The target was an ArnR1-like winged helix-turn-helix domain-containing protein from unclassified Methanothrix.

Target sequence: MTPEISLVNSGSRSKRRSEDVIVSQILGICTTGAGKTRILYQANLNSSRVNHFLEKLVKNGLVAETPRGARILYKTTHKGEELKERLDRLQNEMDELHTHLFKAEA

Starting antibody Fv, numbered sequentially along each chain: VH: QITLKESGPTLVKPTQTLTLTCTFSGFSFSSSDIYLSWIRQPPGKALEWLASINAYGQEYNNPSLKSRLTVTKDTSKNQVVLTMTNMDPVDTATYYCARLIVDDEIGAAFIIWGQGTLVTVSS VL: DIQMTQSPSSLSTSVGDRVTITCRASQDISSYLAWYQQKPGKAPKLLIYAASSLHSGVASRFSGSGSGTDFTFTISSLQPEDVATYFCQQGDSPQPTFGQGTKLEIK

Computed backbone of the complex, before any changes:
Amino acid sequence: MTPEISLVNSGSRSKRRSEDVIVSQILGICTTGAGKTRILYQANLNSSRVNHFLEKLVKNGLVAETPRGARILYKTTHKGEELKERLDRLQNEMDELHTHLFKAEA
Amino acid sequence: QITLKESGPTLVKPTQTLTLTCTFSGFSFSSSDIYLSWIRQPPGKALEWLASINAYGQEYNNPSLKSRLTVTKDTSKNQVVLTMTNMDPVDTATYYCARLIVDDEIGAAFIIWGQGTLVTVSS
Amino acid sequence: DIQMTQSPSSLSTSVGDRVTITCRASQDISSYLAWYQQKPGKAPKLLIYAASSLHSGVASRFSGSGSGTDFTFTISSLQPEDVATYFCQQGDSPQPTFGQGTKLEIK
Repeated sequence: MTPEISLVNSGSRSKRRSEDVIVSQILGICTTGAGKTRILYQANLNSSRVNHFLEKLVKNGLVAETPRGARILYKTTHKGEELKERLDRLQNEMDELHTHLFKAEA
Repeated sequence: QITLKESGPTLVKPTQTLTLTCTFSGFSFSSSDIYLSWIRQPPGKALEWLASINAYGQEYNNPSLKSRLTVTKDTSKNQVVLTMTNMDPVDTATYYCARLIVDDEIGAAFIIWGQGTLVTVSS
Repeated sequence: DIQMTQSPSSLSTSVGDRVTITCRASQDISSYLAWYQQKPGKAPKLLIYAASSLHSGVASRFSGSGSGTDFTFTISSLQPEDVATYFCQQGDSPQPTFGQGTKLEIK
């Protein structure tokens, strides 16, 4: 069995989340509106990674930018909420598959 | 008027568990943008961040120490508690409680610090 | 982890002199850098946040600049009460890291 067959996580296994999990987390954080540094902290990302994901999410209409004074609030759109639900469902299915694959190890 | 005060033992033996309490006053610990943090400084050496916790109980631990660290809060007592297991002489340091602000303009910065408490780890 | 490298590690200069301390981050941290002053036996005190913004009550002789990976802290005219160790800190991640410090003394 080789590590390169993993479709969900091809990098470090125990130390990082898939991008799909990160996207779901950002969409959840932004449900009520969030500033960039709150997203950075609650999603456990640096600013470069936060900017990367936010740029894509805003461009695809999954998160909206709302000016509030000198700051930008990021708020998950209805389209973004639908994507989050789909990602969470897919992650649950992947988790269930992994559980079944490894039950016999004990 | 905002104060943070560290309390706990000043001498700990190797392998023992350290428990430090930060008692705070003068601000509301209810914002998701405010964290209470633990930072240590061995004598004559650099500051090392250990852990942070916000009002909602989200805990962030230094990855190099995370198996040894637990941070909890008791909002009713205005306290945040650090627990650090398996202490070693290299953990001898001054331990600070600090208020971390997370803000789009600031990033993350420690705006207010307690006076610190020296913890010596020796037989 | 984001490594912060300060230079110099120590500096001795005269009252009235301009003091410059640099801090380099191992990766782009935008402008999310803070500078602290720590006097012997005391806790650090925030001087500058967001690379260049003076914290409330901080004297105007202190300043900061830079973005990305290279940052500079300046004291325009050194005063006797500025004898301290100065630290930078990145606030670009939920795992803040500090420079090793610059000890500033008066000749």

Every structure and effect described here was predicted, and nothing was measured.

The first mutant, heavy-chain D33->G, replaced an aspartate that grazed the target's R38. When it went into the binder, predicted affinity fell, so the starting design remained the current lead. The mutant could not be placed reliably on the target, leaving the cause unclear.

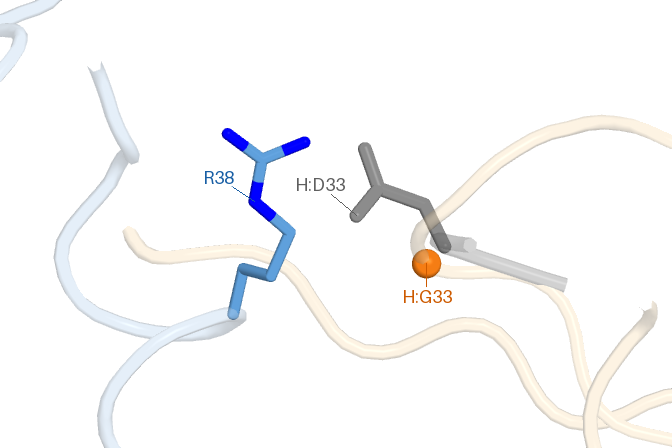
Heavy-chain D33->G near target R38, overlaid on the earlier pose, with the old side chain gray, the new residue orange and the target blue. In every panel, a dashed line is a polar contact in that particular model; only those that persist from model to model count as bonds in the text.

Heavy-chain E105->Q + G107->D came with light-chain S31->Y. E105 had rested against target R71, G107 had skimmed target T37, and S31 had no steady partner. The computed binding call was a large gain, making this the current lead. Q105 let go, but D107 hydrogen-bonded to T37 and formed a salt bridge with R71, which Y31 also touched. A better-placed negative charge may have helped, though no substitution was tested alone.

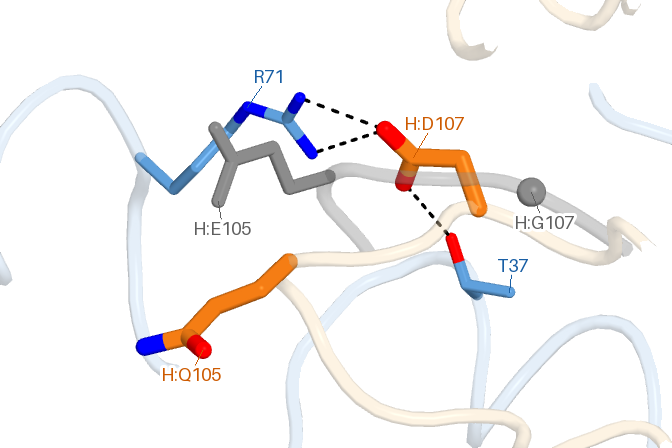
Heavy-chain G107->D + E105->Q beside target T37 and R71, with the old binder overlaid on the new pose.

Light-chain Y32->N removed a ring that lay against target T37, L40 and S47 and hydrogen-bonded to T37. Predicted binding rose, and this became the current lead. Asparagine kept just the hydrogen bond, while the binder shifted and heavy-chain D104 reached target A34, L73 and, through a salt bridge, R38. The smaller residue probably let the antibody settle differently.

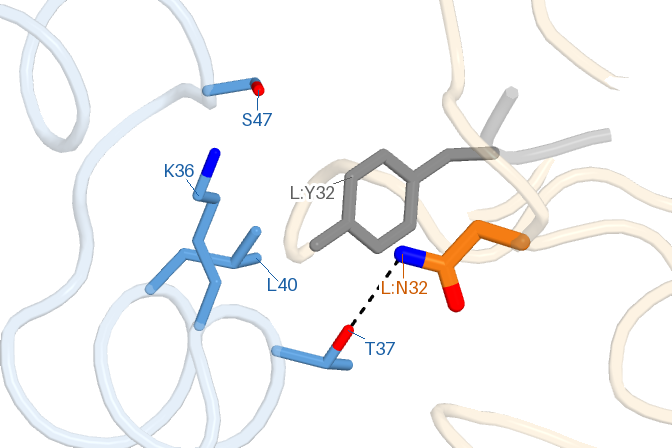
Light-chain Y32->N among target K36, T37, L40 and S47.

Heavy-chain Y60->S replaced a tyrosine that touched target N44 and hydrogen-bonded to the backbone of target Y41. With serine in place, modelled affinity rose, giving a new current lead. S60 only brushed N44, but heavy-chain S32 gained a hydrogen bond to target Q42. Trimming bulk may have helped the neighboring loop approach.

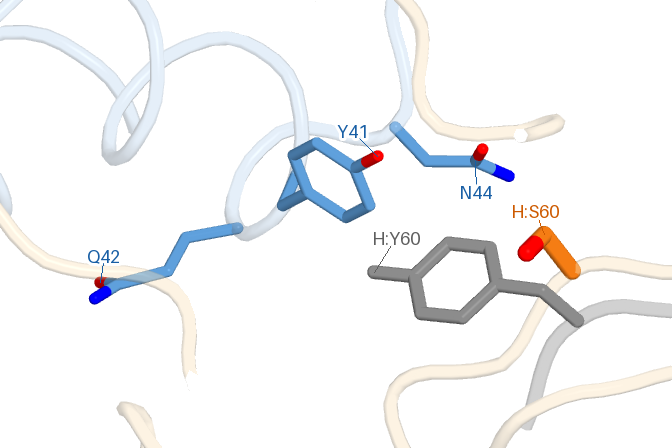
Heavy-chain Y60->S near target Y41, Q42 and N44.

Light-chain P94->V changed a CDR-L3 proline nestled against target Y41, N44 and L45. The predicted result was a loss of binding. Valine touched target L40 and Y41 instead, and heavy-chain D33 lost a salt bridge to target R38. Proline's rigidity likely held the loop in a useful shape.

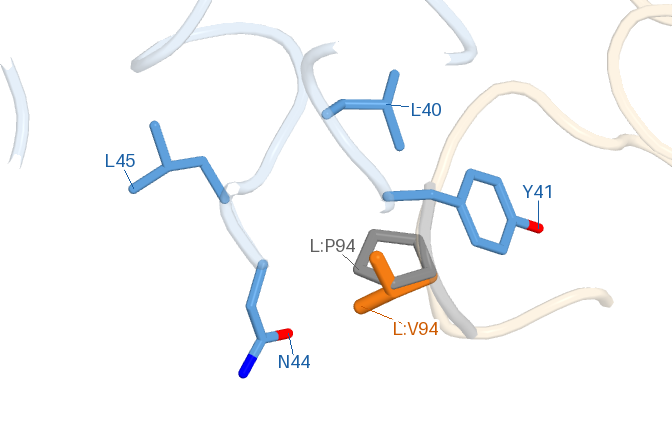
Light-chain P94->V among target L40, Y41, N44 and L45, with the old binder overlaid on the new pose.

Heavy-chain D107->E was paired with light-chain Y31->F + S93->Q. On the target, D107 had held T37 and R71, Y31 had grazed A70 and R71, and S93's backbone had hydrogen-bonded to Y41. Computed binding stayed level, and the current lead stood. E107 preserved the hydrogen bond and salt bridge, F31 leaned on R71, and Q93 reached target N46 and S47. Keeping the charge may have mattered more than adding contacts.

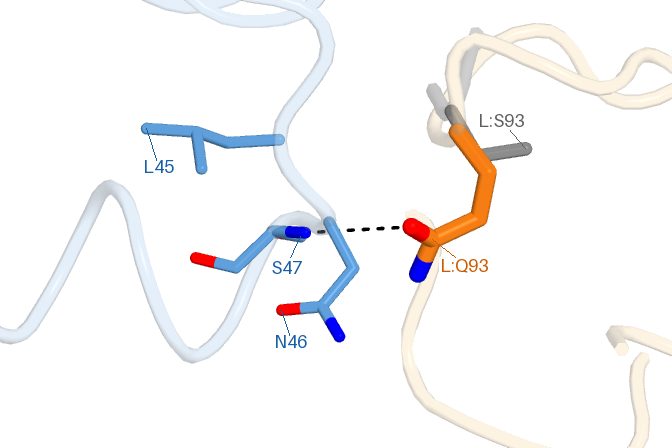
Light-chain S93->Q beside target L45, N46 and S47.

Heavy-chain D104->F altered a busy CDR-H3 residue, which touched target A34 and L73, salt-bridged to R38, and made backbone-mediated hydrogen bonds with G35 and R71. When phenylalanine went in, predicted affinity held, and the substitution was not kept. The ring spread across target G35, R68, R71, I72 and L73, perhaps repaying the lost salt bridge with packing.

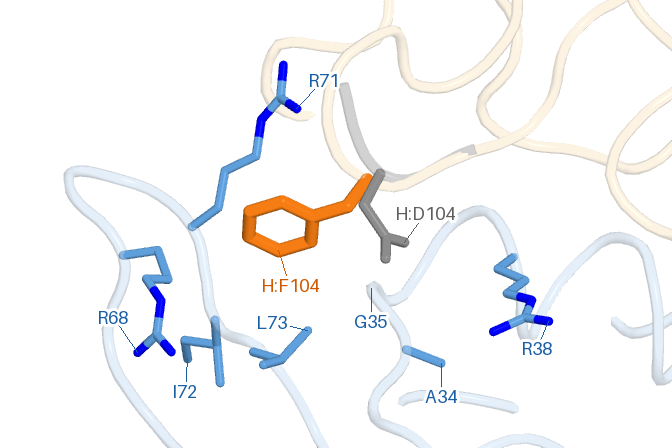
Heavy-chain D104->F among target G35, R38, R68, R71 and L73.

Light-chain G91->K replaced a glycine whose backbone hydrogen-bonded to target Y41. The computed binding call was no change, so glycine stayed. Lysine found no lasting partner, but the binder shifted and heavy-chain D103 engaged target G35. Gains and losses seem to have balanced.

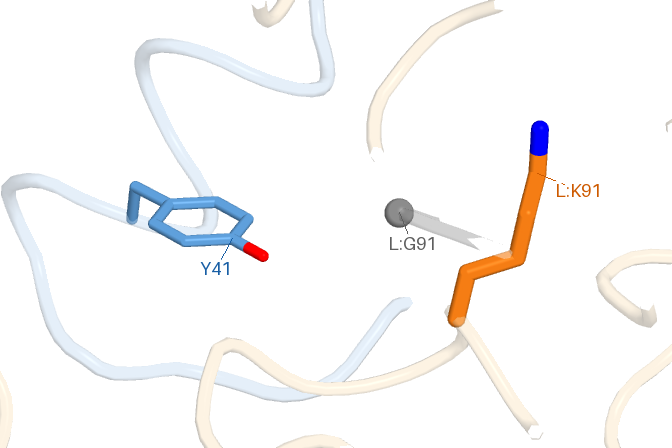
Light-chain G91->K near target Y41.

Heavy-chain V102->I + D104->S + Q105->P reworked CDR-H3. V102 had sat against target T37 and Y41, D104 had spanned the patch around target R38 and L73, and Q105 had grazed target R71. Modelled binding dropped sharply. I102 traded T37 for R38, S104 touched only R71, and P105 had no stable contact. Lost interactions and a constrained backbone could both have contributed.

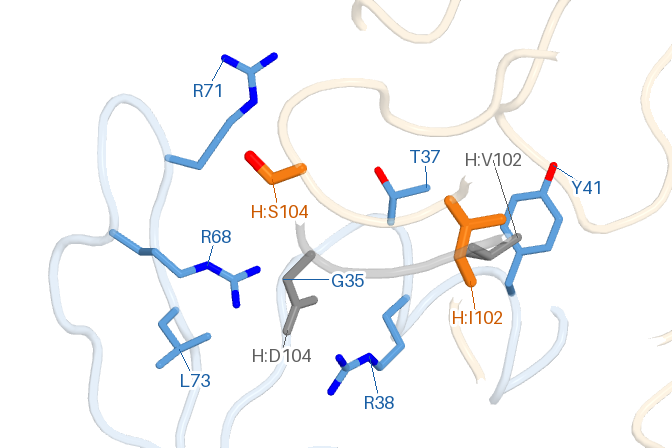
Heavy-chain D104->S + V102->I among target T37, R38, Y41 and R71.

Heavy-chain D33->E + D107->N came with light-chain D92->G. D33 and D107 had salt-bridged to target R38 and R71 respectively, while D92 had skimmed target L40 and S47. With these in the binder, expected affinity fell. E33 kept its bridge and G92 stayed peripheral, but N107 held only its hydrogen bond to target T37, and heavy-chain D104 lost R38. Weaker pairing with the arginines is a plausible cause.

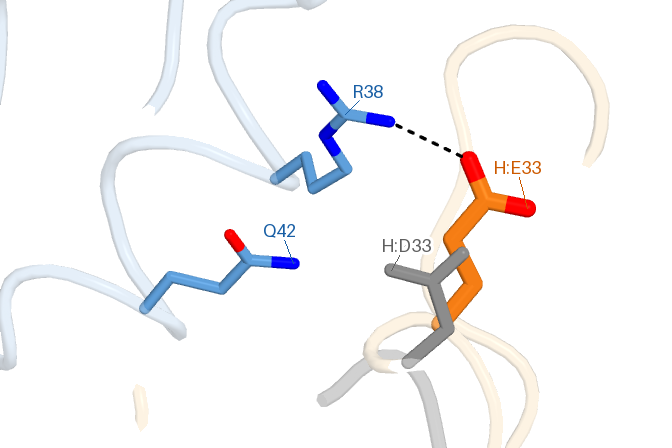
Heavy-chain D33->E beside target R38 and Q42.

Heavy-chain D104->T revisited the aspartate lying against target A34, R38 and L73. The binding prediction was a loss. Threonine retained the hydrogen bonds to target G35 and R71 but gave up the salt bridge and packing. Unlike phenylalanine, it apparently offered too little surface to compensate.

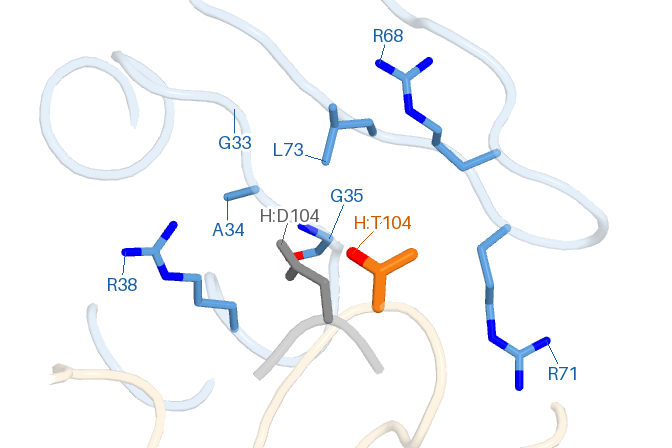
Heavy-chain D104->T among target A34, G35, R38, R71 and L73.

Light-chain Y31->V shrank a residue in faint contact with target A70 and R71. Predicted binding stayed level, and the current lead was retained. Valine still brushed R71, suggesting that the ring contributed little in this pose.

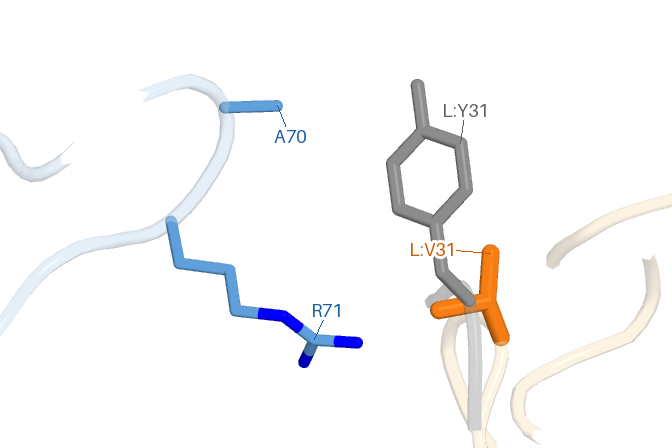
Light-chain Y31->V near target A70 and R71.

Light-chain Y31->F removed only the hydroxyl from that same lightly engaged tyrosine. When it went in, computed affinity held, and tyrosine again stayed. Phenylalanine settled against target A70 without evident benefit, consistent with a tolerant position at the rim.

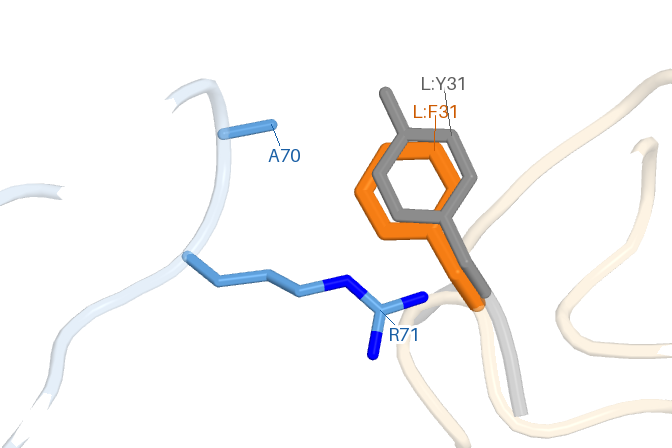
Light-chain Y31->F near target A70 and R71.

Heavy-chain D107->T + A108->H joined light-chain A50->W. D107 had linked target T37 and R71, A108 had rested on target Y41, and A50 had just reached R71. The computed binding call was a large loss. H108 hydrogen-bonded to Y41, but T107 and W50 found no steady partners, and the shifted binder lost hydrogen bonds to target Q42 and G35. The missing charge, the added bulk or both could have been responsible.

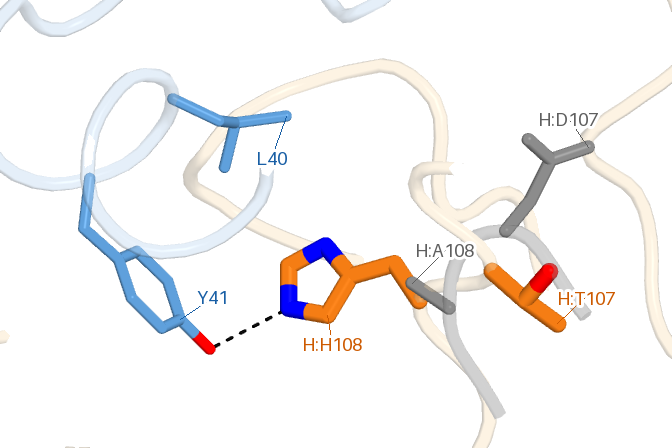
Heavy-chain A108->H + D107->T near target L40 and Y41, with the old binder overlaid on the new pose.

Light-chain S93->F replaced the serine whose backbone hydrogen-bonded to target Y41. Predicted binding dropped steeply. The ring pressed against target Y41 and N44, but the hydrogen bond vanished and light-chain P94 lost Y41. Phenylalanine probably crowded out an arrangement that flexible glutamine had left intact.

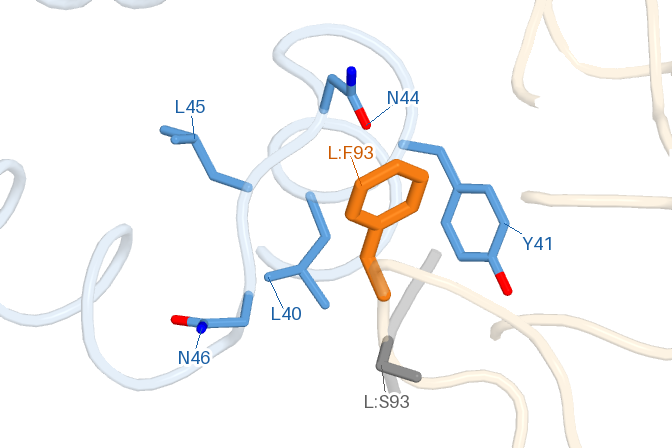
Light-chain S93->F among target L40, Y41, N44, L45 and N46.

Heavy-chain A55->H + Q105->E came with light-chain S93->I. A55 had no regular contact, Q105 had grazed target R71, and S93 had its backbone bond to target Y41. With these substitutions, modelled affinity fell. Their own contacts were essentially unchanged and do not explain the result, although heavy-chain D33 lost its salt bridge to target R38.

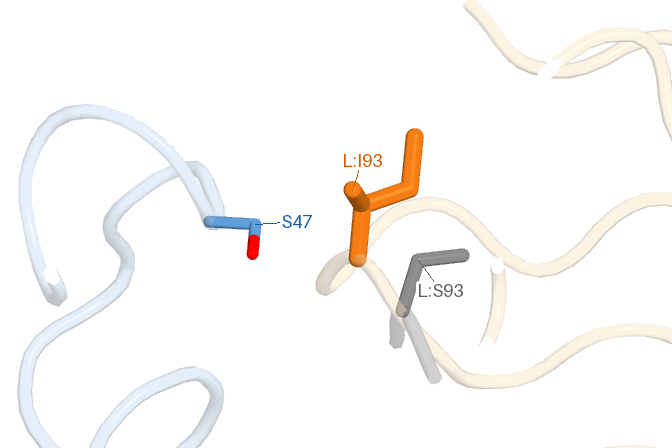
Light-chain S93->I near target S47.

Heavy-chain V102->S swapped the valine tucked against target T37 and Y41 for a small polar residue. The binding prediction was a large loss. Serine still touched Y41 but no longer T37, suggesting that this spot needed a nonpolar side chain spanning both.

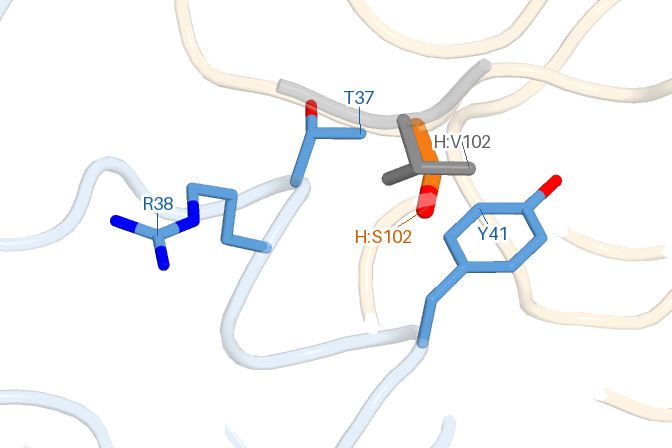
Heavy-chain V102->S beside target T37, R38 and Y41.

The best design overall carried heavy-chain Y60->S + E105->Q + G107->D and light-chain S31->Y + Y32->N. It was predicted to bind far better than the start, with moderate confidence in its modelled interface.

Its sequence: VH: QITLKESGPTLVKPTQTLTLTCTFSGFSFSSSDIYLSWIRQPPGKALEWLASINAYGQESNNPSLKSRLTVTKDTSKNQVVLTMTNMDPVDTATYYCARLIVDDQIDAAFIIWGQGTLVTVSS VL: DIQMTQSPSSLSTSVGDRVTITCRASQDISYNLAWYQQKPGKAPKLLIYAASSLHSGVASRFSGSGSGTDFTFTISSLQPEDVATYFCQQGDSPQPTFGQGTKLEIK

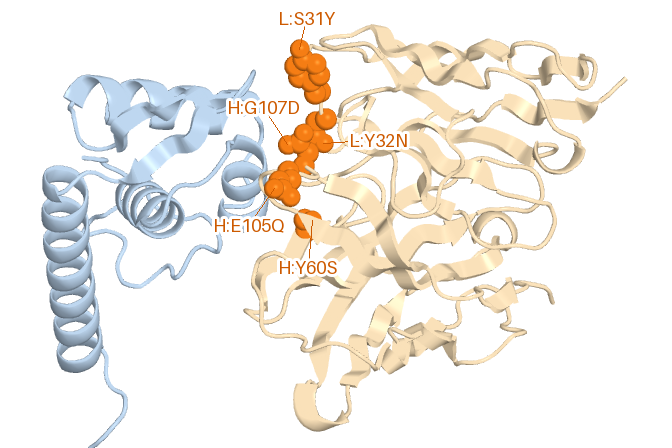
The final complex, with the target pale blue, the binder pale orange and side chains that differ from the start as orange spheres.

The predictions favor a binder that surrounds target Y41 and T37 snugly and offers acidic partners to target R38 and R71. Around Y41, that means aromatic Y35, nonpolar V102 and probably small A108 on the heavy chain, with compact S93 and rigid P94 on the light chain. Heavy-chain D33 and D107 supply the acids, while heavy-chain 104 accepts either aspartate or a broad phenylalanine ring.

Small polar residues are favored over tyrosine at light-chain 32 and heavy-chain 60, and light-chain 31 is forgiving. The clearest things to avoid are glycine at heavy-chain 33, serine at heavy-chain 102, threonine at heavy-chain 104, phenylalanine at light-chain 93 and valine at light-chain 94. Neutralizing heavy-chain D107 also looks unfavorable, though it was only tried alongside other substitutions.